A nanobody against a Kunitz domain from Lucilia cuprina

The target, from a BPTI/Kunitz inhibitor domain-containing protein of Lucilia cuprina: MKVIHIISLIVVLFATYSSGQRCLGGPVTSVCAGDPNIGQTGANCVARILWFYNTAIRQCRRMLYLGCGGNDNRWCSYIDCKLGCRRGRL

The starting nanobody: QVQLVETGGGLVQAGGSLRLSCAASGSTSFITNMGWFRQAPGKEREFVATITVSSGKTYYADSVKGRFTISRDNGKNMVYLQMHSLKPEDTAIYYCAALVDNPDDPDNDGLYWGQGTQVTVSS

Structure prediction before any mutation:
Amino acid sequence: MKVIHIISLIVVLFATYSSGQRCLGGPVTSVCAGDPNIGQTGANCVARILWFYNTAIRQCRRMLYLGCGGNDNRWCSYIDCKLGCRRGRL
Amino acid sequence: QVQLVETGGGLVQAGGSLRLSCAASGSTSFITNMGWFRQAPGKEREFVATITVSSGKTYYADSVKGRFTISRDNGKNMVYLQMHSLKPEDTAIYYCAALVDNPDDPDNDGLYWGQGTQVTVSS
């Protein structure tokens, strides 16, 4: 019983720690395709600057992400987007 | 590179109305969004409303939908926040924000902020 509670606390801490490594508002997996979508507002939706890959100009650009929804063309940083979509910068 | 100046803040009674204005100057050709955030004492700055320059599409925080209206002057870099049915919970410093995205000058891209204007709603 006590060991199970400790394991449950450790799992919750690891889950929240793993989620925090991406960024608030970032997707689980980012992609280099699709039109940018700034998402939706709502409770617990925190607006912030994220990046998207603009396929037409092959560049990473900023958007004001509203905190919820949208699509997976969302990147937590310029560097992550640039490295993840490097074939698009010619 | 972009300067933002808010006006229109003040003291108003609950149920009242107020109109905030924000003028953008400087390198304004690459502003993609304009909008408003607010910060109450002891709280983090929170999103209020934005308007996308290219489409005119507007977005609102749930707490202000139906009470606040964001608008922009055509051809001018002015954005307004018309506030109706004000509540004491709306008391905050309101910040104008502009998102700049210039493909030819990415080092100066980003979110620019005004100095803020105080809105106080008394019960």

The site centred on the target's strand residues Ile49 and Arg61 through Leu64, flanked by loop residues Ile38, Thr41, Ala47 and Leu66. The binder's framework and CDR2 covered those loops and Leu64, while CDR3 lay along the strands. Numbering is sequential along each chain, and all swaps are in the binder. Every structure and binding outcome here was predicted by a model, not measured.

Round 1. Asp101Trp, Pro103Glu and Asp109Phe altered CDR3, where the aspartates formed salt bridges with target Arg61 and Arg62, respectively, and the proline rested on Arg61. The result was a large predicted loss. No reliable pose emerged, plausibly because aromatic rings could not replace the charge pairing.

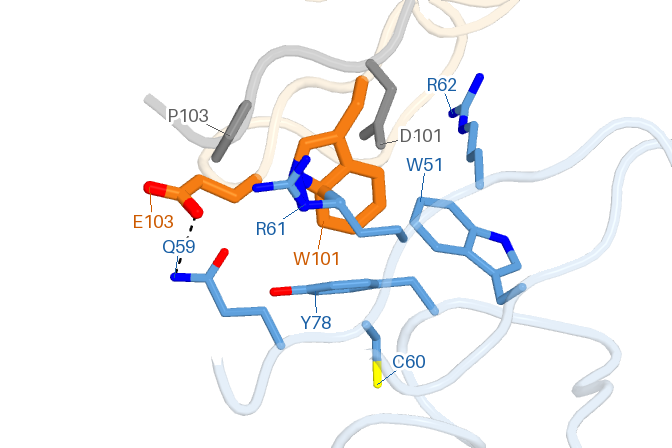
Asp101Trp and Pro103Glu near target Arg61 and Arg62, with old side chains gray, new ones orange and target residues blue. These views use one predicted model apiece and draw its polar contacts as dashes; the description keeps to bonds found in a majority of the models.

Round 2. Phe30Gly removed a CDR1 ring that had no stable target contact. Predicted binding was stronger, making this the current lead. Gly30 made no contact either, so the effect was presumably indirect. Binder Asp62 hydrogen-bonded to target Ala43's backbone, Pro103 reached target Ile57 and Asp109 paired with target Arg61, while Leu99 left target Ile49.

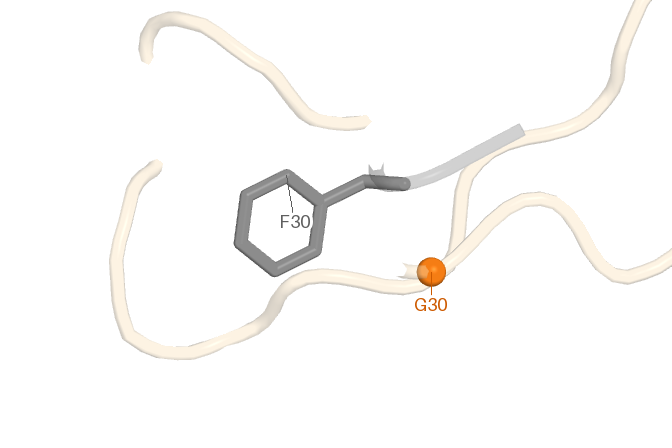
Phe30Gly, with no target residue near enough to draw.

Round 3. Tyr59Lys came with Pro103Gly and Gly110Ala. The CDR2 tyrosine had lain against target Ile38 and Leu66, the proline against Ile57 and Arg61, and the glycine had grazed Arg62. Predicted binding was much weaker, with no dependable pose. Lysine's charge may have suited that hydrophobic patch poorly.

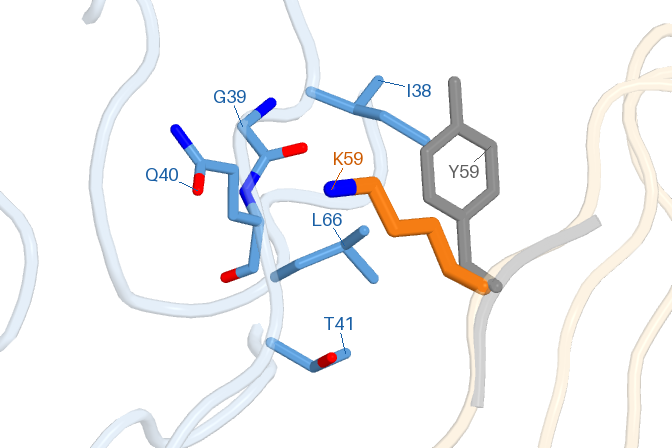
Tyr59Lys, overlaid on the earlier pose, by target Ile38 and Leu66.

Round 4. Tyr59Ala, Asp101Gln and Asn102His replaced the ring on target Ile38 and Leu66, a salt bridge to Arg61 and a light touch on that arginine. A large predicted loss followed, and the model could not settle on a complex. Lost packing, lost charge or both could account for it.

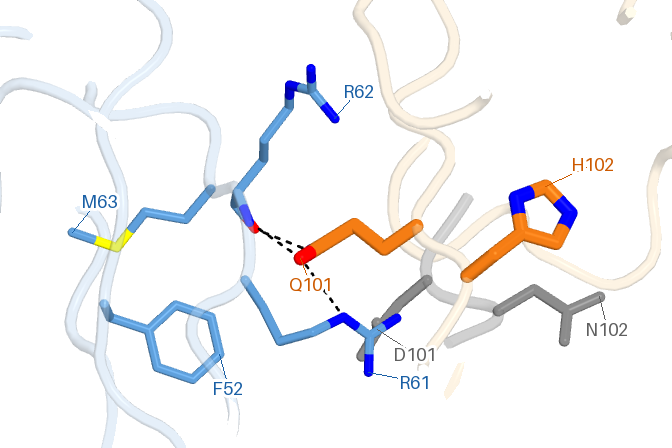
Asp101Gln and Asn102His near target Arg61 and Arg62.

Round 5. Tyr59Leu changed the same ring, Asp109Asn neutralized a partner of target Arg61 and Arg62, and Leu111Asp replaced a contact with target Ile49. Predicted binding fell sharply. There was no trustworthy pose, though a carboxylate beside isoleucine seemed a likely liability.

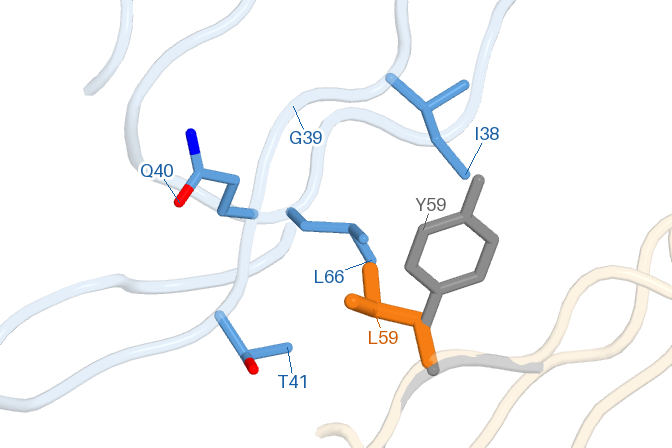
Tyr59Leu, overlaid on the earlier pose, by target Ile38 and Leu66.

Round 6. Thr52Pro, Pro103Val and Asn108Ser changed a CDR2 residue skimming target Ile38, the proline on Ile57 and Arg61, and an asparagine without steady contacts. They gave a predicted gain and were carried forward. Pro52 still skimmed Ile38, Val103 brushed target Cys60 through Arg62 and Tyr78, and Ser108's backbone hydrogen-bonded to Arg62. Leu99 regained target Ile49, binder Asp62 switched its bond to target Thr41, and Asp109 lost its bridge to Arg61. CDR3 may have seated better, though no swap was isolated.

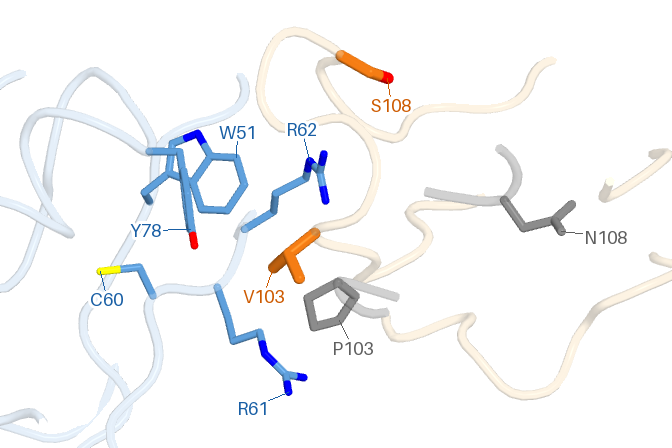
Pro103Val and Asn108Ser near target Arg61, Arg62 and Tyr78, with the old binder overlaid on the new pose.

Round 7. Asn102Ser and Ser108Trp changed residues whose backbones bonded to target Arg62, and Val103Glu replaced the loosely touching valine. Predicted binding strengthened, and this became the current lead. Both backbone bonds survived, Glu103 lay against target Gln59, and framework Phe47 reached target Leu64. Added negative charge near the arginines may have helped, which would point to the aspartate swaps as the trouble in round 1.

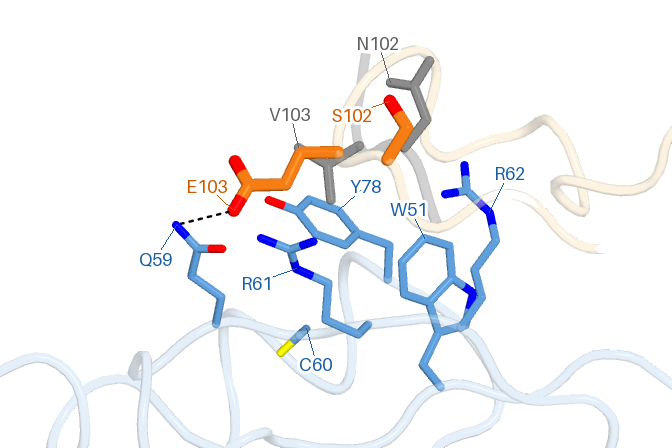
Val103Glu and Asn102Ser near target Gln59, Arg61 and Arg62.

Round 8. Thr50Gly stripped away a CDR2 side chain that sat against target Leu64. This alone caused a large predicted loss and left no convincing pose. The threonine probably filled space beside the leucine, and glycine may also have loosened the binder's strand.

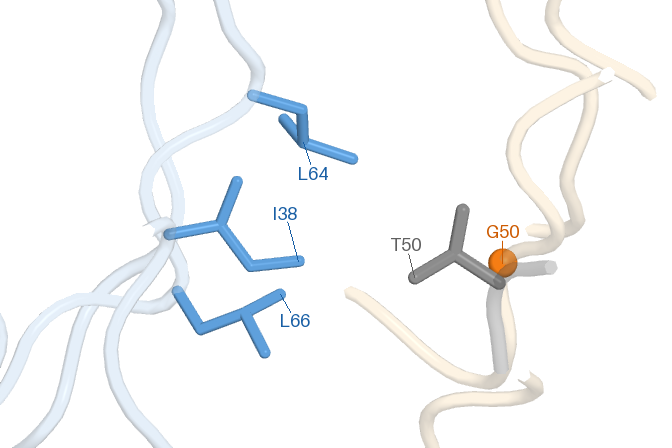
Thr50Gly near target Ile38, Leu64 and Leu66.

Round 9. Pro106Tyr exchanged the CDR3 ring resting on Tyr78 of the target's helix. Predicted binding was essentially unchanged, and the current lead stood. Tyr106 kept that contact, and Asp109 added a backbone bond to target Arg62. Apparently either ring would serve at this edge.

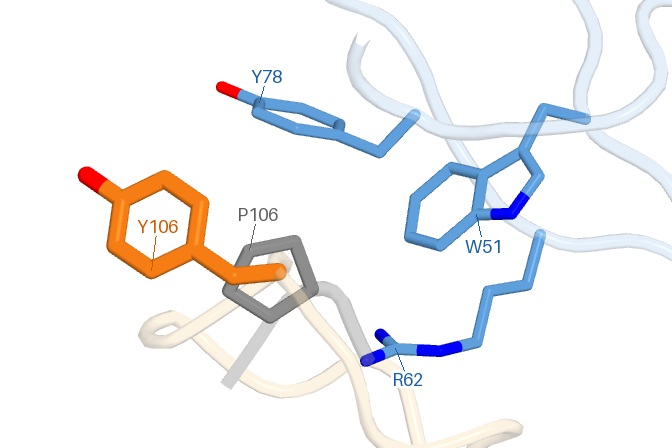
Pro106Tyr beside target Trp51, Arg62 and Tyr78.

Round 10. Asp101Glu lengthened the acid paired with target Arg61, Glu103Gln neutralized the residue on Gln59, and Gly110Arg replaced the glycine grazing Arg62. The predicted loss was large. The salt bridge persisted, but binder residues 102, 105 and 108 lost their backbone bonds to Arg62, although Asp109 gained one. Arg110 hardly touched the target, yet its charge or bulk may have disturbed the loop.

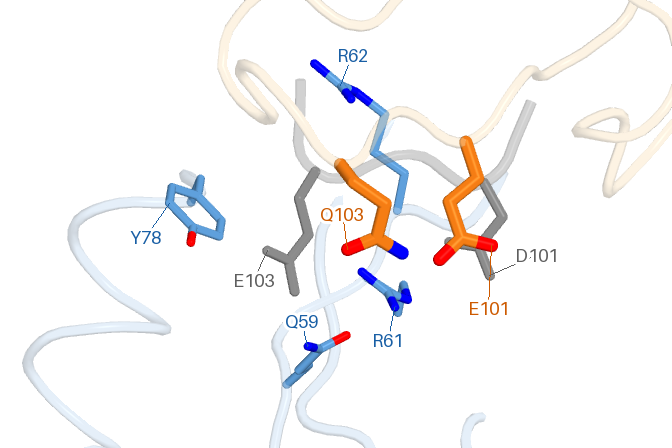
Glu103Gln and Asp101Glu near target Gln59, Arg61 and Arg62.

Round 11. Asn33Arg, Glu103Pro and Asp109Glu changed a CDR1 residue brushing target Leu64 and the acids on Gln59 and Ile49. Binding was predicted to be far weaker. Arg33 leaned on Leu64 and Pro103 on Arg61, but Glu109 only skimmed Ile49 and Arg62, and Leu99 lost Ile49. Looser packing and a more positive binder could both have contributed.

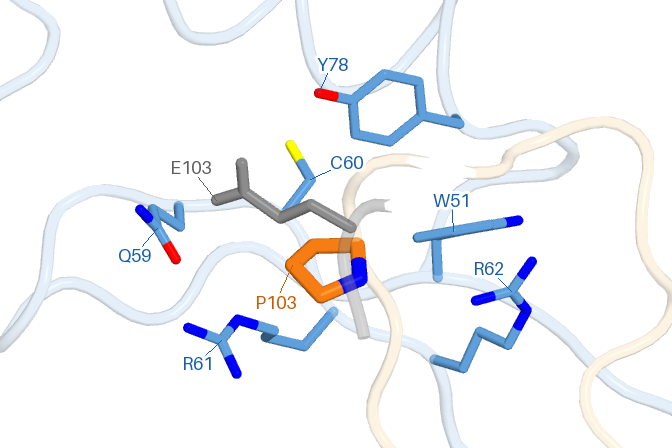
Glu103Pro near target Gln59 and Arg61.

Round 12. Leu99Trp enlarged the CDR3 residue nestled against target Ile49, Arg62 and Met63. By itself it produced a large predicted loss, with no credible pose. The indole was probably too bulky for a space that leucine fitted.

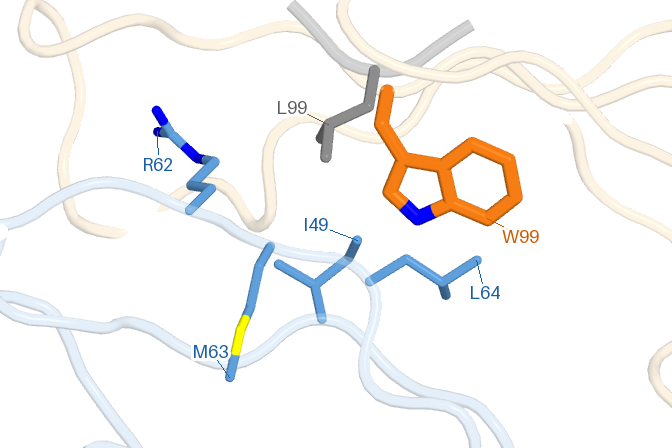
Leu99Trp among target Ile49, Arg62, Met63 and Leu64.

Round 13. Asp104Glu, Asp109Asn and Gly110Arg altered an acid with no lasting contact, the acid on target Ile49 and the glycine by Arg62. Predicted binding dropped steeply. Asn109 hydrogen-bonded extensively to Arg62, but the binder lost Ser102's bond to it, Asp62's bond to target Thr41 and Leu99's contact with Ile49. The new bonds apparently could not offset those losses and the added positive charge.

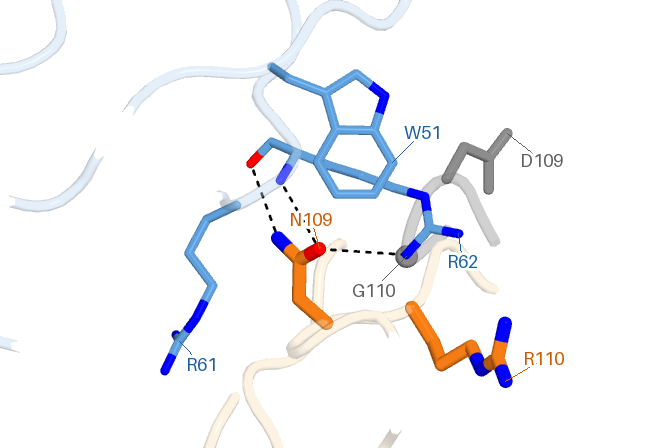
Asp109Asn and Gly110Arg near target Arg61 and Arg62, with the old binder overlaid on the new pose.

Round 14. Asp101Gly, Asp104Val and Gly110Pro replaced target Arg61's salt-bridge partner, the uninvolved acid and the glycine beside Arg62. A large predicted loss resulted, and the pose was uncertain. Two negative charges were gone, and proline may have forbidden a backbone shape that glycine allowed.

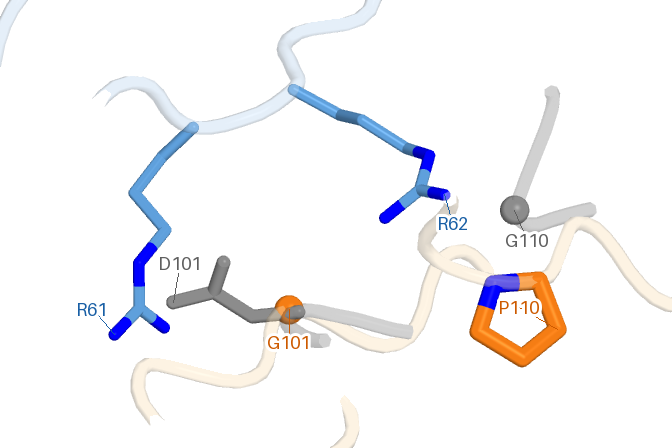
Asp101Gly and Gly110Pro, overlaid on the earlier pose, by target Arg61 and Arg62.

Round 15. Asp101Asn, Ser102Asn and Glu103Thr changed neighbours that engaged target Arg61, Arg62 and Gln59, respectively. Predicted binding was weaker. Asn101 hydrogen-bonded to both arginines but formed no salt bridge, Asn102's backbone bonded to Arg61 instead of Arg62, and Thr103 made only glancing contact. Neutral polar groups seemed only partial substitutes for the acids.

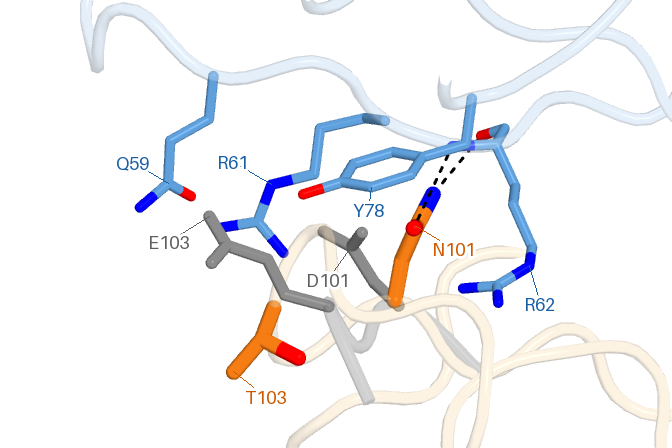
Asp101Asn and Glu103Thr near target Gln59, Arg61 and Arg62.

Round 16. Leu99Phe, Glu103Gly and Asp104Tyr replaced the leucine on target Ile49, Arg62 and Met63, the glutamate on Gln59 and the free aspartate. The model predicted a large loss and found no firm pose. Crowding at 99 would fit round 12, although two acids were also removed.

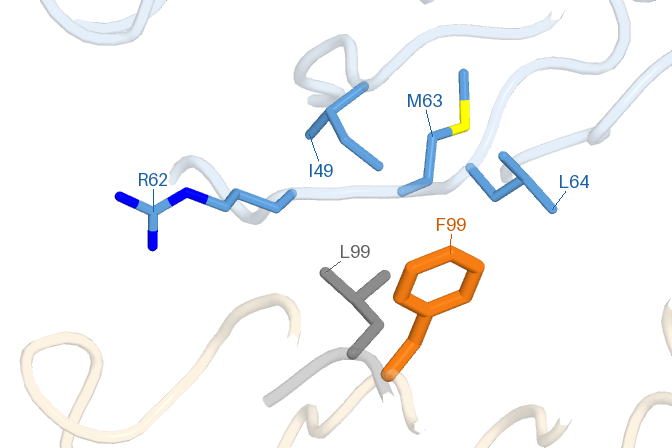
Leu99Phe among target Ile49, Arg62, Met63 and Leu64.

Round 17. Ser102Ala, Asp109Leu and Gly110Arg changed the serine whose backbone bonded to target Arg62, the acid on Ile49 and the glycine skimming Arg62. Predicted binding was much weaker, without a reliable pose. A more positive loop facing two arginines was again a plausible cause.

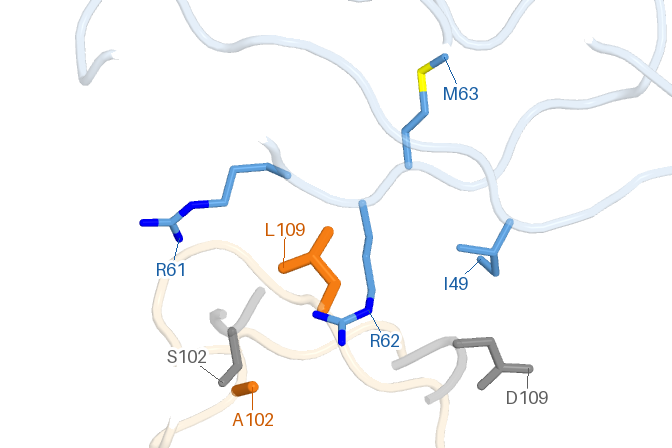
Asp109Leu and Ser102Ala, overlaid on the earlier pose, near target Ile49, Arg61 and Arg62.

The best design came from round 7 and carried Phe30Gly, Thr52Pro, Asn102Ser, Pro103Glu and Asn108Trp. Its interface was modelled with confidence, and its predicted binding was far stronger than the start's.

Final sequence: QVQLVETGGGLVQAGGSLRLSCAASGSTSGITNMGWFRQAPGKEREFVATIPVSSGKTYYADSVKGRFTISRDNGKNMVYLQMHSLKPEDTAIYYCAALVDSEDDPDWDGLYWGQGTQVTVSS

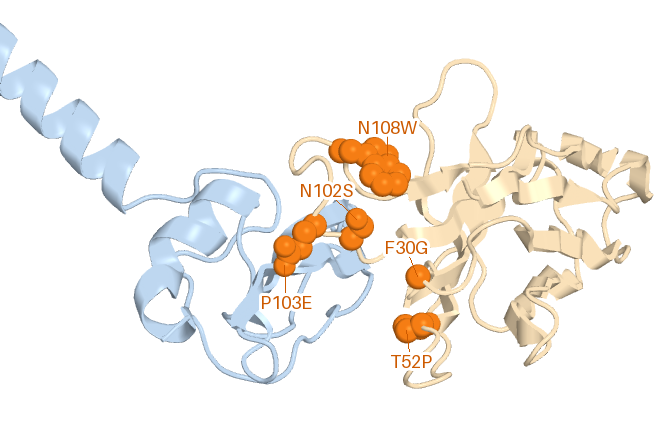
The final complex, target pale blue and binder pale orange, with side chains that differ from the start as orange spheres.

The predictions favored a binder that covers this target's hydrophobic surface closely. Binder Phe37, Phe47, Thr50 and Tyr59 together met target Ile38, Ala47, Leu64 and Leu66, while Leu99 and Leu111 met Ile49. Binder Tyr60's backbone and Asp62 hydrogen-bonded to target Thr41. Single swaps argued most clearly for keeping a side chain at 50 and avoiding a bulky aromatic at 99, whereas 106 accepted either ring tried.

At the target's arginines, the predictions favored an acidic CDR3, with Asp101 pairing with Arg61, Glu103 nearby on Gln59, and the backbones of 102, 105 and 108 bonding to Arg62. Added arginines and any change to binder Tyr59, Asp101, Asp109 or Gly110 always accompanied predicted losses. These are best avoided, though none was tested alone.